# A minibinder against the ferredoxin subunit of a non-heme iron oxygenase

A phenylalanine, set in a loop between a proline and a histidine, is the landmark of this site on the non-heme iron oxygenase ferredoxin subunit from Betaproteobacteria. The rest of the surface mixes small hydrophobic patches with polar and charged side chains, several of them acidic.

Target sequence: MNTNWTDLMPLTDSFEGEVVRVELANKNLAIYQINGKVYCTDNQCTHGNALLSDGVIDGYEIECPFHQGRFDIRDGRVMCDPAEKALKSYPILIKEDRIWVDLN

Starting minibinder, 72 residues: LLEEQFLDEEYARVKFAFLQAKGYDVILFREGGYYYIRFLEPVSREEYRRIKYEFRDFFRPYQRLMEALAAQ

Here is the predicted structure of the unmutated complex.
């Protein structure tokens, strides 16, 4: 699926310890940078009508702003209640100072 | 200019009121199935980060209060 890389944003618009949203025509994505590495998940929390781009990062976890459910940013797995369903996470490629994602 | 996006109307309206009470010049509008808060003046990345944590700390007890009132 490496043939379906999508250009998202300049790497310079992503900062250590921060989450930003990237909205595509049919996807709303959260982009994170932790310890110099970039990660990507769906932006909508699986527990409710919350966008993770408004949440806070603690280590490798993103906290949902609504009910404080937490997910591992690296693979989207649930870390604590009340979240029950993992986020979809996406492979990232850094190329030519830009962030690319595999949406397959 | 800084623009925040939300799916939930109540969350957006509570954050909007919080930002207005803190003195920020903001507007709240709906577009394309989302709610948005747009800052009408520039906000530094540092100040925005501080706002995010301040609102999280405000919203947690607010939410618990609303849940307790709904249970009456």
């Amino acid at each position: 699926m490496n043939t379906n890389w999508t250009d998202l944003m300049p790497l310079t618009d992503s900062f250590e310890g921060e989450v930003v949203r990237v909205e595509l025509a049919n996807k709303n994505l959260a982009i994170y940078q932790i310890n110099g590495k970039v990660y990507c998940t769906d932006n909508q929390c699986t527990h409710g009508n919350a966008l993770l781009s408004d949440g806070v990062i603690d280590g490798y976890e993103i906290e949902c702003p609504f009910h404080q459910g937490r997910f591992d940013i690296r693979d989207g797995r649930v870390m604590c209640d009340p979240a029950e369903k993992a986020l979809k996470s996406y492979p990232i490629l850094i190329k030519e100072d830009r962030i690319w994602v595999d949406l397959n | 200019l800084l623009e925040e996006q939300f799916l939930d109307e109540e969350y957006a309206r509570v954050k909007f009121a919080f930002l207005q009470a803190k003195g920020y010049d903001v507007i709240l509008f709906r577009e394309g199935g989302y709610y948005y808060i747009r800052f009408l003046e520039p906000v530094s990345r540092e100040e925005y980060r501080r706002i995010k944590y301040e609102f999280r700390d405000f919203f947690r007890p607010y939410q618990r209060l609303m849940e307790a009132l709904a249970a009456q």

All structures and outcomes here are computed, not measured, and each effect comes from comparing predicted interfaces.

At the start, the binder's first strand and the following loop lie across target Arg21, Asn28 and Leu51. Its first helix reaches target Phe66, and its second runs from target Glu18 past Val56 to Gln68. Each step makes substitutions in the baseline, the best binder so far.

## The first strand, its loop and the first helix

Step 1 changes Leu7 to Gly and Lys15 to Tyr. Leu7, in the loop, rests against target Gln44, Asn49 and Leu51, while Lys15, in the first helix, only grazes target Asp54. The pair is predicted to be strongly deleterious, and the binder can no longer be placed reliably. Glycine removes a packing side chain and loosens the backbone, a plausible cause, though the tyrosine may contribute.

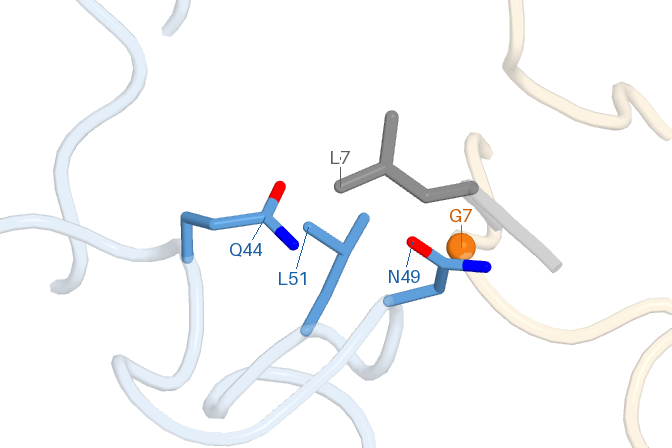
Leu7 to Gly, with the old side chain in gray, the new residue in orange and target Gln44, Asn49 and Leu51 in blue. Only one of the repeated predictions is pictured each time, with dashes for its possible hydrogen bonds; only those that persist from model to model count as bonds in the text.

Step 2 changes Tyr11 to Arg in the first helix, where the ring lies against target Pro65 and Phe66. Predicted affinity decreases sharply, and no convincing binding mode remains. A charged guanidinium is probably a poor partner for these two nonpolar rings.

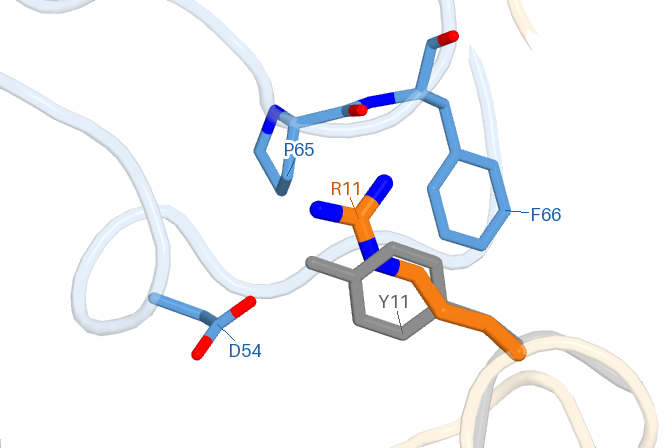
Tyr11 to Arg, superposed on the baseline pose, with target Asp54, Pro65 and Phe66.

Step 3 changes Phe6 to Met in the first strand, replacing a ring that sits against target Asp54. The modelled interface improves, and Met6 enters the baseline. It only brushes target Leu51 and Asp54, while binder Phe59 now meets target Phe66. A flexible side chain may be easier to accommodate beside the carboxylate, letting the binder settle elsewhere.

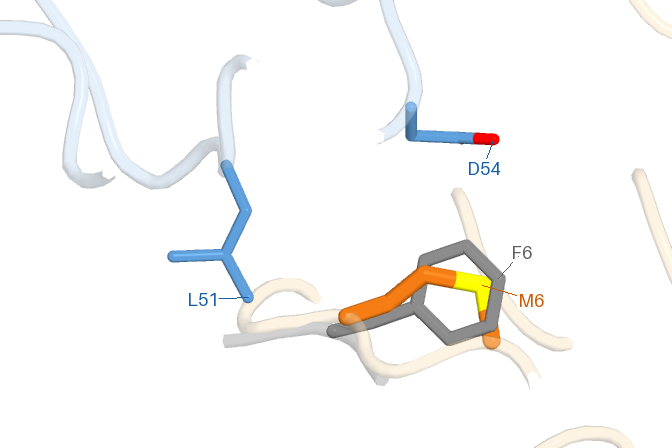
Phe6 to Met beside target Leu51 and Asp54.

## The second helix and the polar contacts around it

Step 4 changes Arg45 to Trp near the start of the second helix. The arginine leans on target Phe15 and forms a salt bridge with target Glu18. The substitution is predicted to be deleterious and is dropped. The indole contacts target Phe15, Glu18 and Val20, but this broader packing apparently does not repay the lost charge pair.

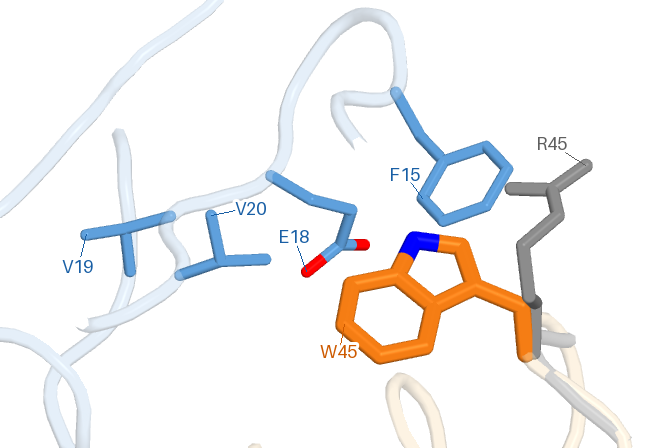
Arg45 to Trp with target Phe15, Glu18, Val19 and Val20.

Step 5 makes three substitutions along that helix: Lys52 to Arg, Arg56 to Pro and Glu67 to Thr. Lys52 lies against target Asp54 and hydrogen-bonds to the backbone of target Ser53 and Gly55. Arg56 pairs with target Glu63, close to the like charge of target Arg70, and Glu67 scarcely reaches target His67. The modelled interface deteriorates severely, leaving no dependable pose. A proline in mid-helix, which disrupts backbone hydrogen bonding and here also removes a salt bridge, is the obvious suspect, but its effect is not isolated.

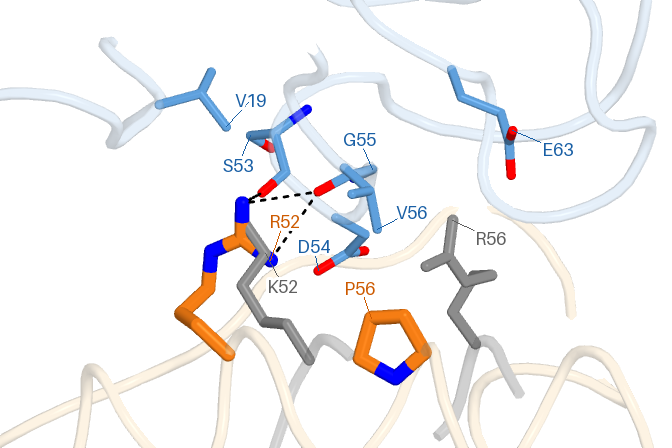
Lys52 to Arg and Arg56 to Pro, with target Ser53, Asp54, Gly55, Val56 and Glu63.

Step 6 combines Gln5 to Lys with Arg45 to Trp. Gln5, in the first strand, fits against target Arg21 and Leu51 and hydrogen-bonds to target Glu23 and Asn28; Arg45 still engages target Phe15 and Glu18. Predicted affinity decreases greatly, and the binder's position becomes uncertain. Trp45 alone does less harm, which suggests that Lys5 adds to the damage. Lysine cannot both donate and accept hydrogen bonds as an amide does, and it would bring positive charge near target Arg21.

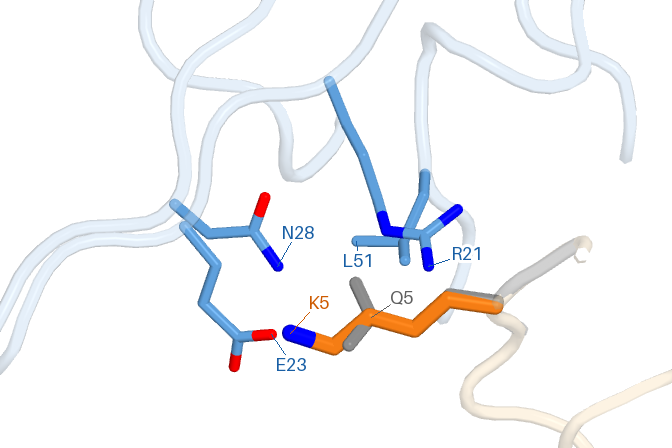
Gln5 to Lys, overlaid on the baseline pose, with target Arg21, Glu23, Asn28 and Leu51.

Step 7 changes Lys15 to Glu, Arg60 to His and Glu67 to Ser. In this baseline Lys15 forms a salt bridge with target Asp54, Arg60 lies along target Gln68, and Glu67 skims target His67. The combination is predicted to be strongly deleterious. His60 keeps the packing and adds a hydrogen bond to target Gln68, Ser67 has no lasting contact, and binder Arg49 gains packing against target Glu18. Glu15, however, faces target Asp54 with the same charge, and that repulsion is the likeliest explanation.

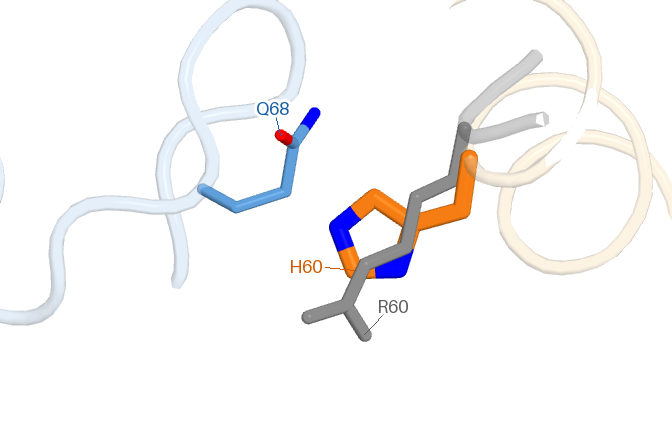
Arg60 to His next to target Gln68.

## Around target Asp54 and Phe66

Step 8 changes Glu4 to Arg and Gln63 to Leu. Glu4, in the first strand, sits near the similarly negative target Asp54, and Gln63 hydrogen-bonds to the backbone of target Phe66. The result is predicted to be neutral, so the baseline stands. Arg4 finds no stable partner, and Leu63 trades the hydrogen bond for packing against target Phe66. Binder Tyr48 gains a hydrogen bond to target Asp54, while binder Glu3 loses its backbone bond to target Arg21. These gains and losses may simply cancel.

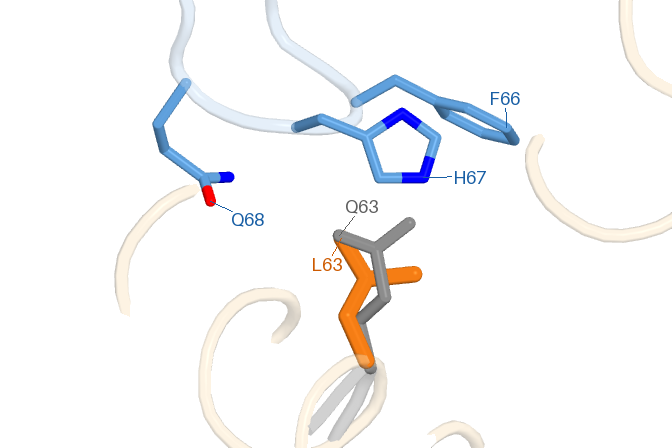
Gln63 to Leu with target Phe66, His67 and Gln68.

Step 9 changes only Glu4 to Met, again removing the acid near target Asp54. Predicted affinity is essentially unchanged, and the baseline is kept. Methionine makes just a glancing contact with target Arg21, and the repulsion it relieves seems to cost little.

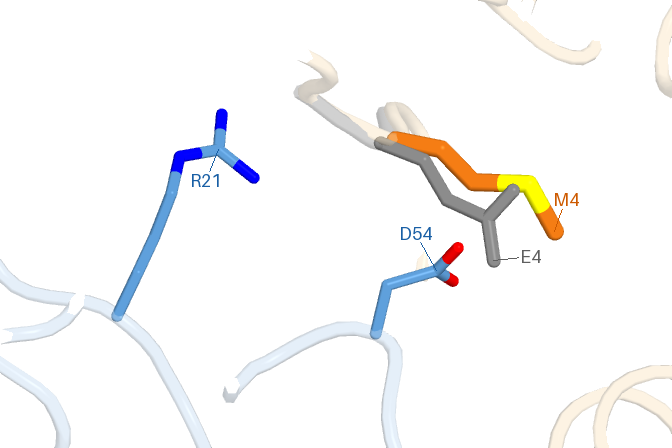
Glu4 to Met near target Arg21 and Asp54.

Step 10 changes Val43 to Ile, Tyr53 to Arg and Phe59 to Trp. Val43 is a loop residue with no persistent target contact. In the second helix, Tyr53 covers target Val56 and hydrogen-bonds to the backbone of target Ile57, while Phe59 touches target Phe66. Predicted affinity increases, and all three are carried forward.

Arg53 preserves both of the tyrosine's contacts and adds a salt bridge to target Asp58. Trp59 stays against target Phe66 and also hydrogen-bonds to its backbone. Ile43 remains uninvolved, while binder Arg49 and Arg56 gain packing against target Glu18 and Glu63, respectively. Both helix substitutions add a polar interaction without giving up packing, which may explain the gain, though the credit cannot be divided.

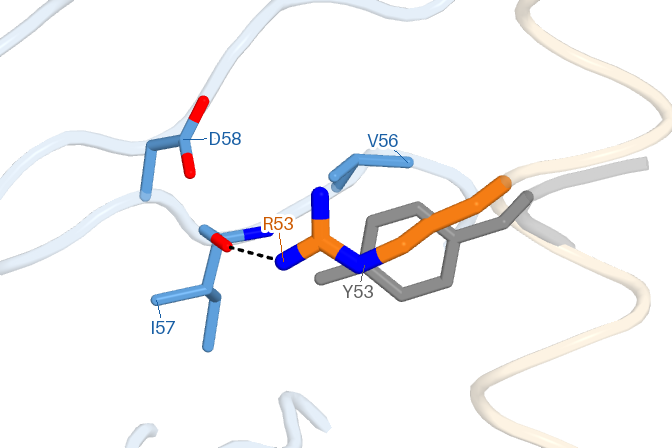
Tyr53 to Arg alongside target Val56, Ile57 and Asp58.

## The helical faces and the loop at target Leu51

Step 11 changes Tyr11 to Ala, Arg53 to Val and Arg56 to Glu. Tyr11 now hydrogen-bonds to target Asp54 as well as touching target Pro65 and Phe66. Arg53 has the contacts just described, and Arg56 lies over target Val56 and pairs with target Glu63. The modelled interface deteriorates drastically, with no trustworthy placement of the binder. Shortening two side chains while pointing an acid at target Glu63 probably undermines packing and charge complementarity together.

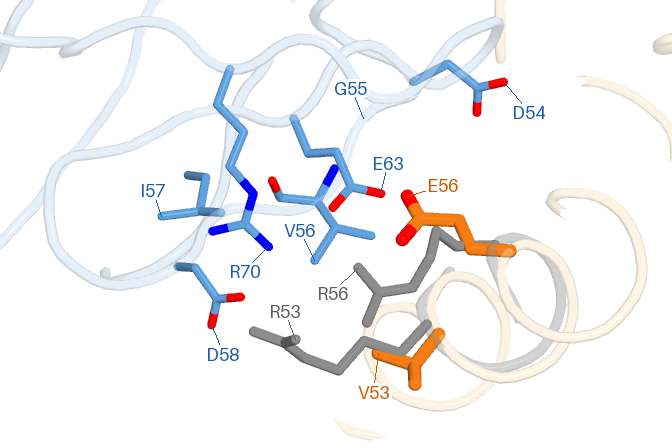
Arg56 to Glu and Arg53 to Val, superposed on the baseline pose, with target Val56, Ile57, Asp58, Glu63 and Arg70.

Step 12 changes Leu7 to Ser and Arg60 to Ile. Leu7 nestles among target Gln44, Asn49, Ala50 and Leu51, and Arg60 here bridges to target Glu63 while touching target Gln68. Predicted affinity decreases. Ser7 retains only target Asn49, with a hydrogen bond to its backbone, and Ile60 keeps target Gln68 but loses the salt bridge. Binder Arg53 and Arg56 also lose packing. Either the smaller loop residue or the missing charge could be responsible.

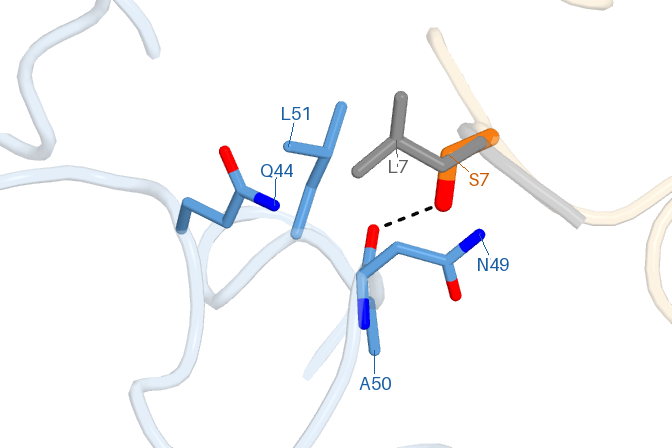
Leu7 to Ser among target Gln44, Asn49, Ala50 and Leu51.

Step 13 pairs Glu4 to Met with Tyr11 to Leu. Glu4 is still near target Asp54, and Tyr11 spans target Asp54, Pro65 and Phe66. The pair is predicted to be beneficial and joins the baseline. Met4 lightly touches target Arg21 and Asp54, and Leu11 contacts only target Phe66. Since Met4 alone is neutral in an earlier baseline, the gain probably involves Leu11. A compact hydrophobe may suit that ring, but the reduced contacts do not themselves explain the improvement.

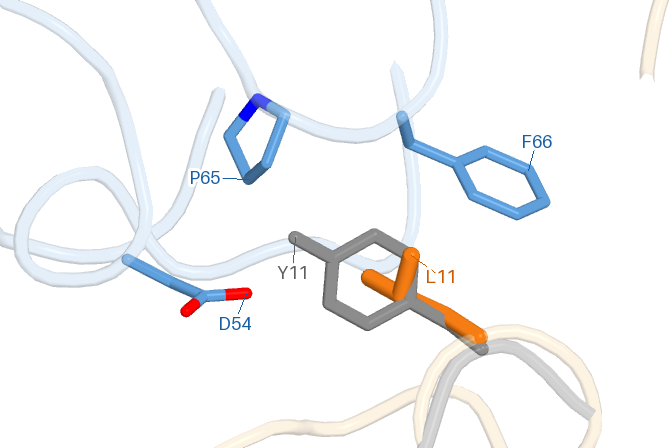
Tyr11 to Leu with target Asp54, Pro65 and Phe66.

## The periphery and the polar contacts across the site

Step 14 changes Ala21 to Glu, at a first-helix position with no regular target contact. The effect is predicted to be neutral, and alanine stays. Glu21 likewise lies clear of the target, which probably accounts for the result, although binder Leu7 loses touch with target Ala50.

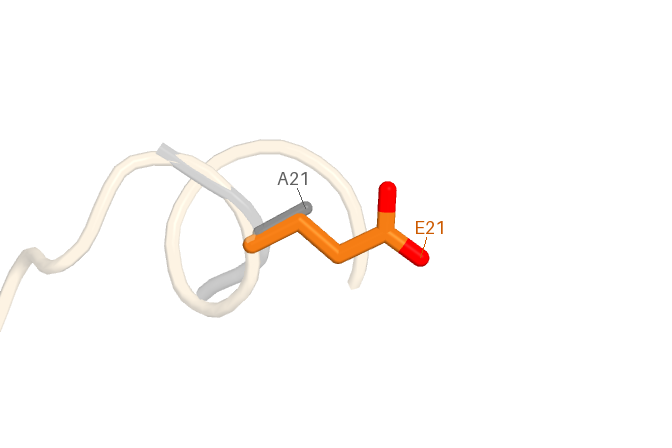
Ala21 to Glu, with no target residue near enough to show.

Step 15 changes Gln5 to His and Lys52 to Tyr. Gln5 hydrogen-bonds to target Glu23 and Asn28, and Lys52 to the backbone on either side of target Asp54. Predicted affinity decreases steeply, and the model finds no reliable arrangement. Rigid rings probably cannot reproduce these hydrogen-bond geometries, though either substitution might dominate.

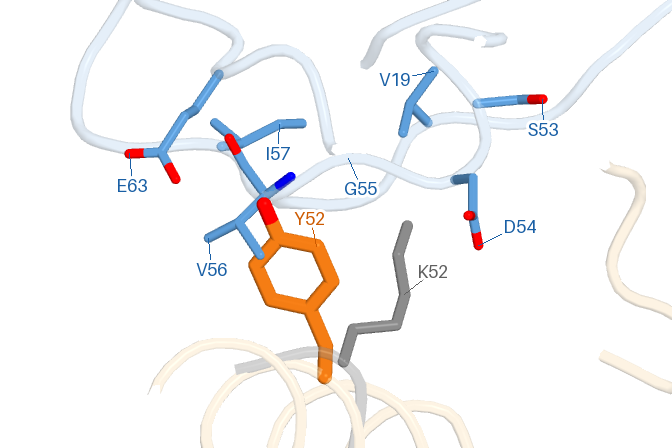
Lys52 to Tyr, overlaid on the baseline pose, with target Ser53, Asp54, Gly55 and Val56.

Step 16 changes Leu2 to Phe near the amino terminus, where the leucine has no consistent partner on the target. The modelled interface is about the same, and the substitution is not kept. Phenylalanine does not engage the target either, so its extra bulk presumably goes unused.

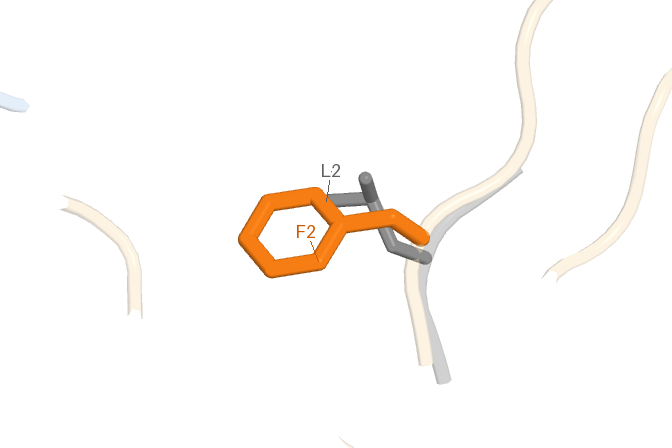
Leu2 to Phe, with no target residue within drawing range.

Step 17 changes Asp8 to Leu in the loop and Arg60 to Trp in the second helix. The original residues rest against target Phe66 and Gln68, respectively. The pair is predicted to be strongly deleterious. Both new side chains keep those partners, and binder Glu67 gains a hydrogen bond to target His67. However, binder Leu11 leaves target Phe66, and binder Glu3 loses its backbone bond to target Arg21. The bulkier, more hydrophobic residues may shift how the binder sits.

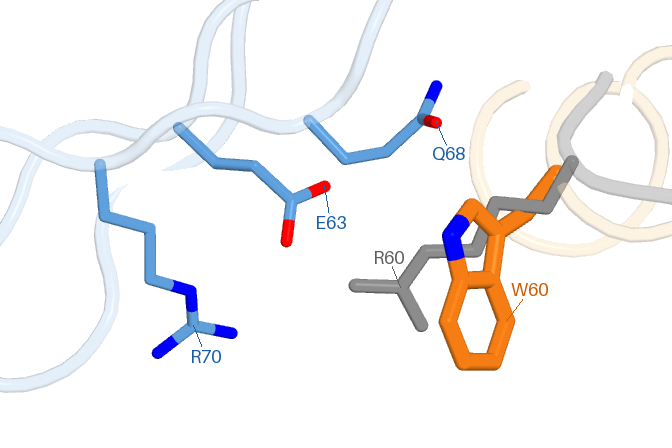
Arg60 to Trp with target Glu63, Gln68 and Arg70.

## The interface as a whole

The best design is the baseline from step 13, with predicted affinity far above that of the start. It carries Glu4 to Met, Phe6 to Met, Tyr11 to Leu, Val43 to Ile, Tyr53 to Arg and Phe59 to Trp.

Final sequence: LLEMQMLDEELARVKFAFLQAKGYDVILFREGGYYYIRFLEPISREEYRRIKREFRDFWRPYQRLMEALAAQ

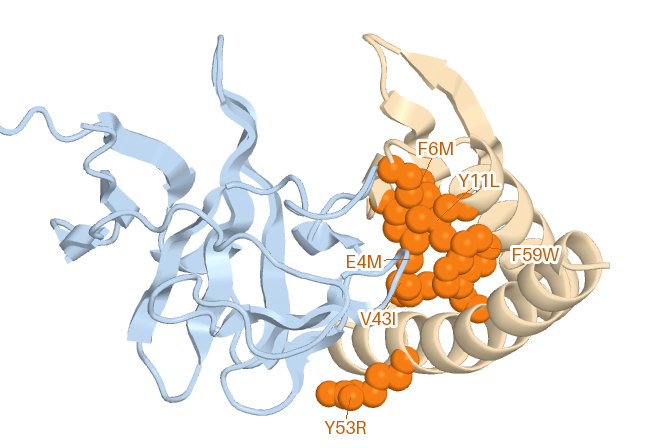
The final complex, with the target in pale blue, the binder in pale orange and the side chains that differ from the start as orange spheres.

The predictions favor a binder that covers two hydrophobic spots and satisfies the polar groups beside them. At target Phe66, that means a compact hydrophobe such as binder Leu11, with Trp59 supplying both packing and a hydrogen bond to the target backbone. At target Leu51, it means a substantial aliphatic residue at binder position 7 and an amide at position 5, supported by binder Tyr34.

Across the acidic surface, the predictions favor long, basic side chains: binder Arg45 and Arg49 at target Glu18, Lys15 and Lys52 around target Asp54, and Arg56 at target Glu63. Binder Arg53 and Arg60 fit this pattern, although their salt bridges are absent from the final model. Many of these preferences rest on combined substitutions and remain tentative.

The predictions argue against arginine at binder position 11, acids at 15 or 56, proline within the second helix, very small residues at 7, and trading the basic contact residues for rings. The substitutions tried at the outlying positions 2 and 21 offer no predicted gain.